# Side-chain swaps in a minibinder against a class D sortase

Target, a class D sortase from Steroidobacteraceae: MMAWLLSVAALSGDGAMGHADTIADHVVDMSSWSATRIAAYRKRVPLQQKPEAMLRIPSVGLVVPVFAGTSPEILDQAAGRIERTSPFGASGNTGIAAHRDGFFRVLRDVKVGDVLQVDLPEATVSYRIVSTRVVDPSETSVLRATAEPTITLVTCYPFYFAGSAPQRFIVRAMRAPNAEEIRLSRARD

Starting design, a 63-residue minibinder: MKVDEPALLYFFEFFLRKLSKRGNKKGEKKLKKFYKKNKENMLKMSPEEAYALMSAFVEKLLQ

Predicted complex (target, then binder):
């Protein structure tokens, strides 16, 4: 049993303490989420609906379920497909939101060319990140329809409340079949 | 961070849906056994590690 209390030993070298899932050095660095996001995640009520997809960005270790809609109940525990954007599996622009100080905090570290994958029940669809942008909250054109299959990741703007919500971080990805998808397509021919 | 049980359940149920969509009932049975056997170990993993482990298992079931 490891003592982690307010003792001097707890302050000077208690990095290995894990009792009661207390916040130690590594829990504060729990995906670099804010304390508010961690608390909301821990208090979440399980959703009645099933996720539409799993969103993955391997370069930054992101794996998050995506539900239809962006209600607080969804965003406390997952990412959401923004209403009136294209459904998964269709052409066009599919918008996905999550909190900047939670699941989408890692987007600050993505780079152009990184792989983005959307796992659907029917298939896995691969994309490449083509841009990142910082925009004003009023810039809604990022969710405008597109001709080509597009994923647009948007930070959740109401939860930038550590002060004014000055901006949004936008990640855009375009369809880019990987080598395995290309091989399987050619094998059918 | 370590995956928690509700997140791991989302992954598991998602992979069950993948197998169900393909009519792979034997695969569903195998995935349920795999999950029961390996749940405690996966709870010691990060979310992406746990997801990848389950994904690799399911890919073998899909050939």
């Amino acid at each position: 049993m490891m003592a982690w209390l307010l003792s001097v030993a707890a302050l000077s070298g208690d990095g290995a303490m894990g009792h009661a899932d207390t916040i130690a050095d590594h829990v504060v660095d729990m995906s670099s989420w804010s304390a508010t996001r961690i608390a909301a995640y821990r208090k979440r009520v399980p959703l009645q609906q099933k996720p539409e997809a799993m969103l993955r960005i391997p370069s930054v270790g992101l794996v998050v379920p995506v539900f239809a809609g962006t209600s607080p109940e969804i965003l406390d525990q997952a990412a959401g497909r923004i209403e009136r954007t294209s459904p998964f599996g269709a052409s066009g622009n599919t918008g996905i939101a999550a909190h900047r100080d939670g699941f989408f905090r890692v987007l600050r570290d993505v780079k152009v060319g990184d792989v983005l994958q959307v796992d659907l029940p029917e298939a896995t669809v691969s994309y490449r990140i083509v841009s990142t942008r910082v925009v004003d909250p009023s810039e809604t054109s990022v969710l405008r329809a597109t001709a080509e299959p597009t994923i647009t990741l948007v930070t959740c703007y109401p939860f930038y409340f550590a002060g004014s919500a000055p901006q949004r971080f936008i990640v855009r990805a375009m369809r880019a079949p990987n080598a395995e998808e290309i091989r399987l397509s050619r094998a059918r021919d | 961070m370590k995956v928690d049980e509700p997140a791991l359940l989302y992954f598991f149920e998602f992979f069950l849906r993948k197998l169900s969509k393909r009519g792979n009932k034997k695969g569903e049975k195998k995935l349920k056994k795999f999950y029961k056997k390996n749940k405690e170990n996966m709870l010691k993993m990060s979310p992406e590690e746990a997801y990848a482990l389950m994904s690799a298992f399911v890919e073998k079931l899909l050939q």

The site on the target combines a largely nonpolar strand surface (M54, V63, F67), a stretch running from D119 to T124, and a flank bearing Y41, R44 and K50. The binder meets it with its N-terminal loop and helices 1 and 3. All structures and binding effects here are computed, and none is measured. Each candidate is compared with the parent sequence, the best design up to that point.

## 1. R17->N

R17->N, in helix 1, is strongly disfavored by the calculation. The parent's R17 lies against target K50 and hydrogen-bonds to the backbone of target P51. Asparagine may be too short to do either, though the candidate has no reliable placement to confirm this.

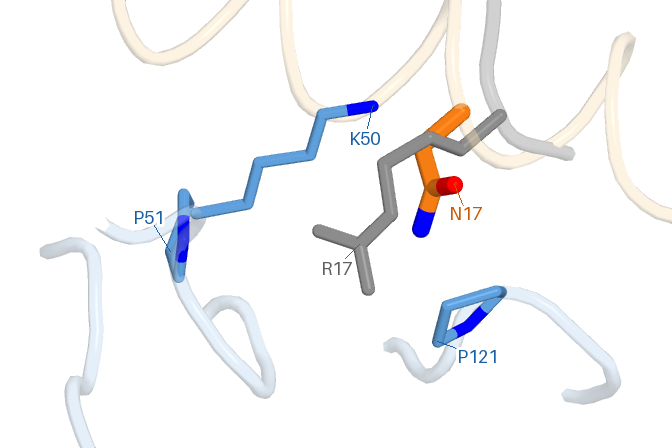
R17->N near target K50, P51 and P121, with the old side chain gray, the new one orange and target residues blue. Dashes in these pictures mark polar contacts in a single prediction; only those that persist from model to model count as bonds in the text.

## 2. R17->Y and R22->W

With R17->Y and R22->W, predicted binding is greatly reduced. Both arginines donate hydrogen bonds to the target backbone, R17 at P51 and R22 at P121 and E122. Rigid aromatics may copy that geometry poorly, but the complex is uncertain and the swaps cannot be judged separately.

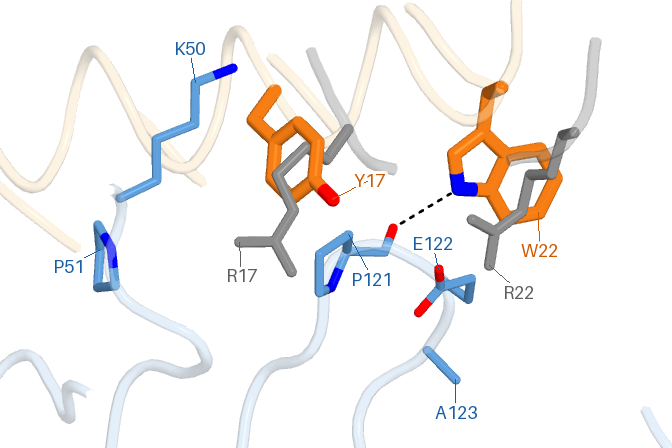
R17->Y and R22->W with target K50, P51, P121, E122 and A123.

## 3. F11->A and K18->Q

The helix 1 pair F11->A and K18->Q gives much lower predicted affinity. F11 covers target M54 and V63, while K18 rests on target P121 and bonds to the L120 backbone. Alanine removes a ring and glutamine a charge. Either could explain why no convincing complex emerges.

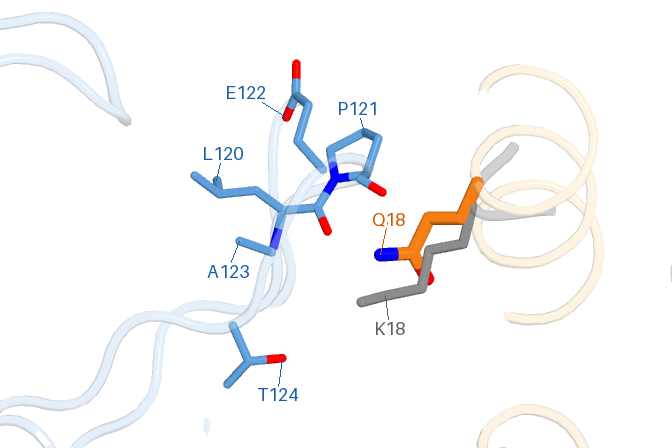
K18->Q laid onto the parent's pose, beside target residues L120 to T124.

## 4. K18->R

K18->R is favored by the calculation. Arginine keeps the lysine's contacts with target L120 and P121, and adds hydrogen bonds to target T124 and the backbone of P121 and A123. Its broad guanidinium group probably suits this loop because it can donate to several oxygens at once. This candidate becomes the parent sequence.

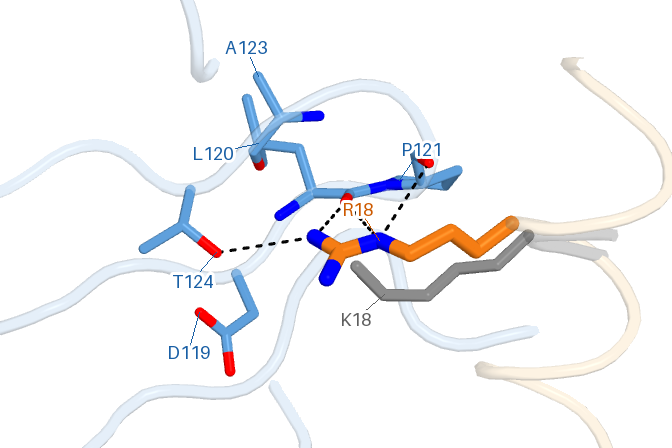
K18->R among target D119, L120, P121, A123 and T124.

## 5. P6->S and Y51->F

Combining P6->S and Y51->F sharply reduces predicted binding. P6, in helix 1, touches target R44. Y51, in helix 3, lies on target M54, R56 and V63 and hydrogen-bonds to D119. Phenylalanine lacks the hydroxyl for that bond, and serine offers less nonpolar surface than proline. The binder's position is unresolved, and either loss may matter.

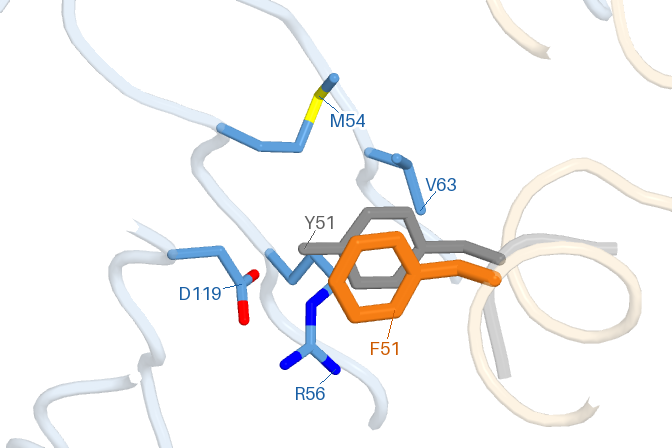
Y51->F with target M54, R56, V63 and D119.

## 6. R17->E

For R17->E, predicted affinity is far lower. Glutamate gives up the contacts with target K50 and P51 and leans on target P121 instead. It cannot donate a hydrogen bond to a backbone carbonyl, and the opposite charge of K50 apparently offers no rescue.

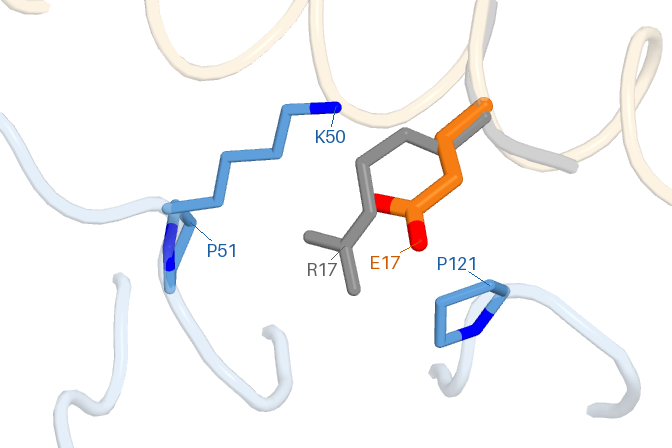
R17->E beside target K50, P51 and P121.

## 7. F14->M

The calculation heavily disfavors F14->M. From helix 1, F14 sits among target A53, M54, D119, L120 and P121. Methionine is also hydrophobic, yet yields no dependable binding mode, suggesting that the broad, flat shape of the ring matters.

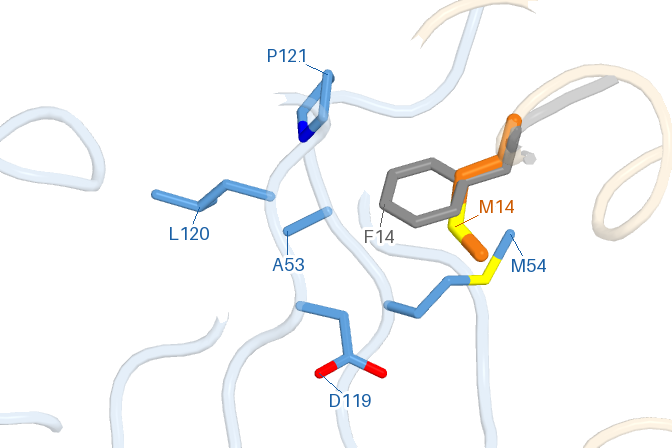
F14->M laid onto the parent's pose, among target A53, M54, D119, L120 and P121.

## 8. Y10->K

Y10->K, also in helix 1, lowers predicted affinity by a wide margin. The tyrosine packs against target P65 and F67 and hydrogen-bonds to target Q77 and the L47 backbone. Lysine probably cannot combine those roles and would put a charge against nonpolar surface, although its placement is uncertain.

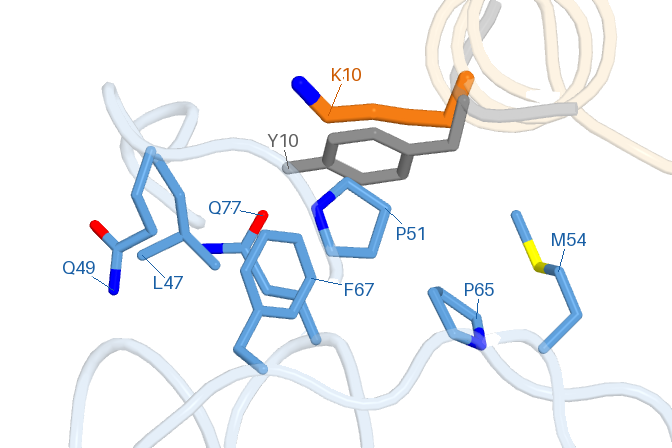
Y10->K with target L47, Q49, P51, M54, P65, F67 and Q77.

## 9. L43->S and Y51->W

After L43->S and Y51->W, predicted binding is severely reduced. L43, in helix 2, makes no lasting target contact, so serine might act through the binder's own fold. Tryptophan is bulkier than tyrosine and lacks the hydroxyl that reaches target D119. With no trustworthy complex, both explanations remain open.

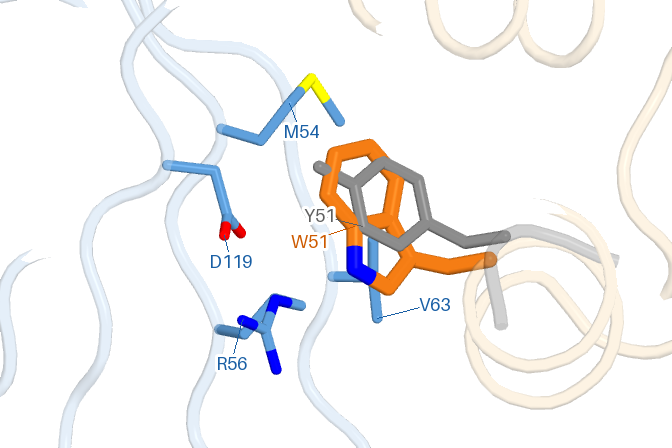
Y51->W against target M54, R56, V63 and D119.

## 10. F14->M and P47->V

Together, F14->M and P47->V are strongly disfavored by the calculation. P47, in helix 3, only grazes target V63, and the candidate does not settle clearly on the target. Losing the F14 ring already causes a large predicted drop alone, so this says little about valine.

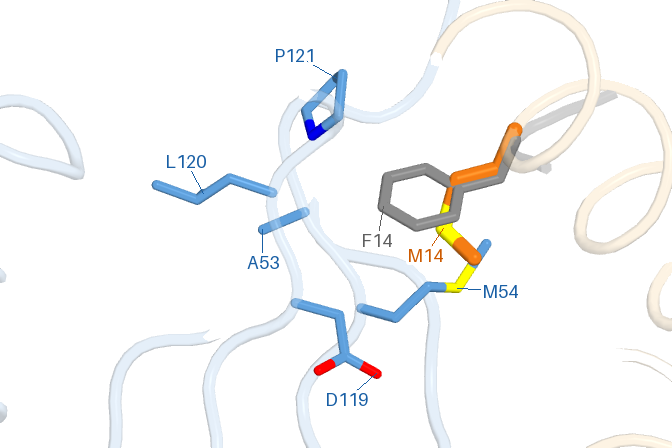
F14->M overlaid on the parent's pose, with target A53, M54, D119, L120 and P121.

## 11. D4->S and K21->V

D4->S with K21->V leaves predicted affinity much lower. D4, in the N-terminal loop, forms a salt bridge with target R44 and both touches and hydrogen-bonds to target Y41. Serine holds neither partner. In helix 1, V21 keeps the lysine's contact with target P121.

Elsewhere, binder R17 leaves target K50, while binder R22 and E48 gain packing on target E122 and V63, respectively. The lost salt bridge is a plausible cause, but it is not isolated.

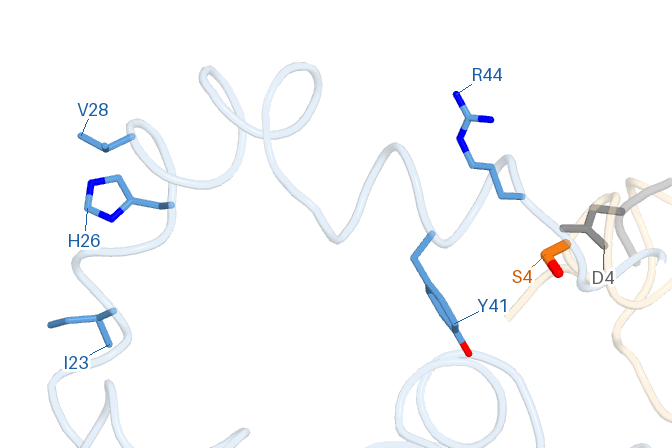
D4->S with target I23, H26, V28, Y41 and R44.

## 12. F11->V and K21->A

Predicted binding under F11->V and K21->A is greatly reduced. Both side chains shrink, offering less to target M54 and V63 from position 11 and to target P121 from position 21. The arrangement of the chains is doubtful. As in candidate 3, F11 may need its bulk, but a second swap clouds that inference.

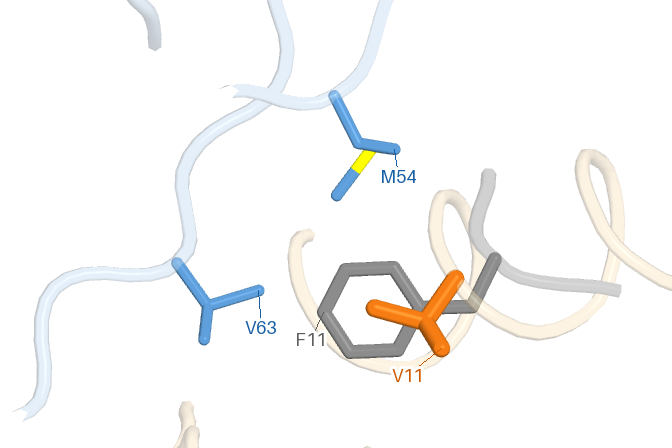
F11->V facing target M54 and V63.

## 13. D4->W

D4->W is markedly disfavored by the calculation. Tryptophan still touches target Y41 but loses the hydrogen bond to it and the salt bridge with target R44. The binder shifts, bringing its Y10 against target P51 and its E48 against target V63, while its R18 loses the bond to target T124. Since neither serine nor tryptophan pairs with R44, the negative charge seems useful here.

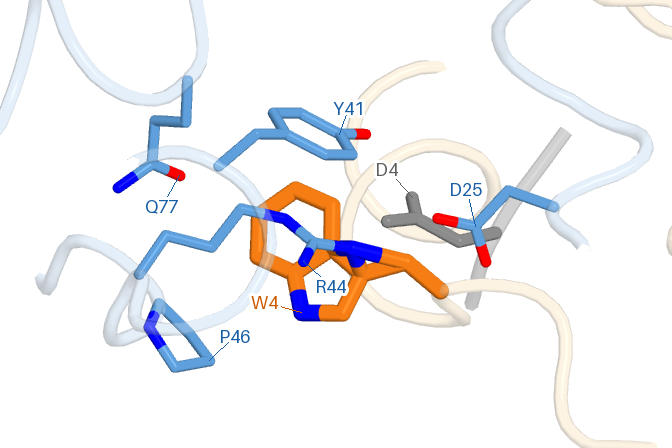
D4->W with the old binder laid onto the new pose, near target D25, Y41, R44, P46 and Q77.

## 14. Y51->R

Y51->R brings a steep reduction in predicted binding. Arginine could in principle pair with target D119, but it removes the ring from target M54 and V63 and puts positive charge near target R56. No credible complex results. Taken with the phenylalanine and tryptophan candidates, this suggests a need for both ring and hydroxyl.

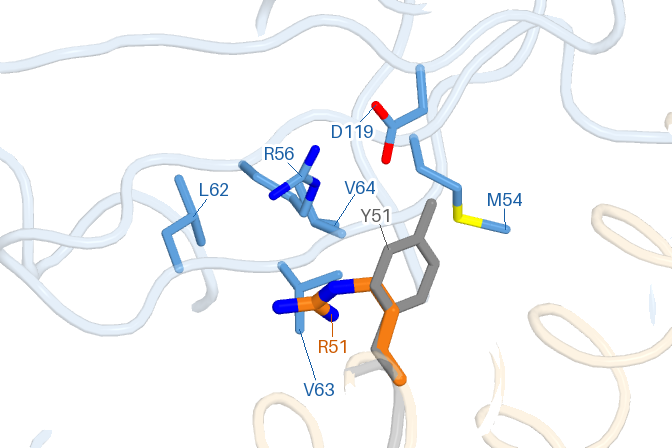
Y51->R laid onto the parent's pose, with target M54, R56, L62, V63, V64 and D119.

## 15. P6->Q and R17->E

With P6->Q and R17->E, predicted affinity is far lower. Q6 touches target P46 in place of R44, and E17 again trades target K50 and P51 for P121. R17->E alone could account for the drop, leaving the effect of glutamine unclear.

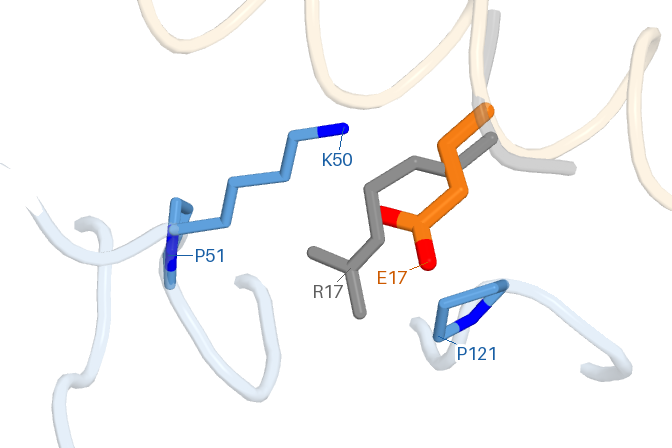
R17->E near target K50, P51 and P121.

## 16. R17->E and E59->D

Pairing R17->E with E59->D reduces predicted binding. E17 once more rests on target P121, and binder E48 gains contact with target V63. Position 59, in helix 3, has no persistent target contact with either acid. The contacts do not explain why this drop is milder than with R17->E alone.

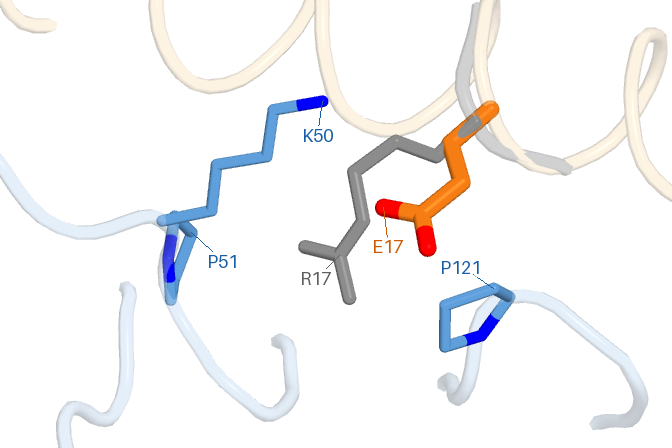
R17->E alongside target K50, P51 and P121.

## 17. P6->I and K21->L

With P6->I and K21->L, predicted binding is improved. I6 keeps the contact with target R44 and extends to P46, while L21 spans target P121 and E122. Both may benefit from covering a proline ring and the carbon chain of a charged neighbor, though neither swap is tested alone. The gain comes despite binder D4 losing its hold on target Y41 and binder F14 leaving target A53. This candidate becomes the parent sequence.

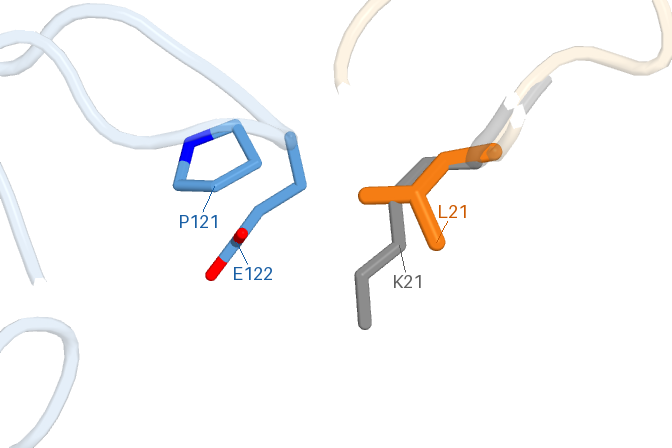
K21->L against target P121 and E122.

## The final design

The best design overall is candidate 17, carrying P6->I, K18->R and K21->L: MKVDEIALLYFFEFFLRRLSLRGNKKGEKKLKKFYKKNKENMLKMSPEEAYALMSAFVEKLLQ

Its predicted affinity is much higher than that of the starting design, and its interface is modelled with confidence. In this complex, binder M1 lies against target M30, W33 and Y41. Binder E13 forms a salt bridge with target K50, and binder R17 now rests on target P121.

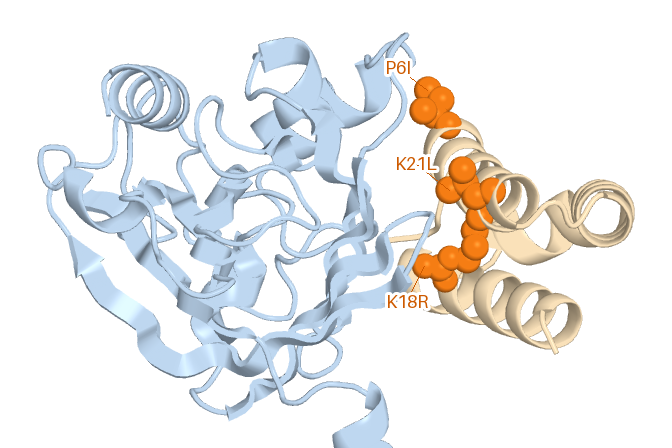
The final complex, with the target pale blue, the binder pale orange and side chains that differ from the start as orange spheres.

## What this target wants from a binder

The predictions favor an aromatic center: F14 between target M54 and the D119 to P121 stretch, Y10 on target P65 and F67, and Y51 on target M54 and V63, with both tyrosines making hydrogen bonds. F11 probably belongs to this group, though it is never changed alone.

Around that center, they favor arginine at binder position 18 to bond with the target's L120 to T124 segment, and aspartate at 4 to pair with target R44. Arginine also fares best at 17, although its contacts vary, and R22 keeps its backbone bonds in the final design. Isoleucine at 6 and leucine at 21 are favored as a pair, each covering a target proline.

The calculations argue against giving up the central rings, putting positive charge at 10 or 51, removing the acid at 4, or placing a short polar or acidic side chain at 17.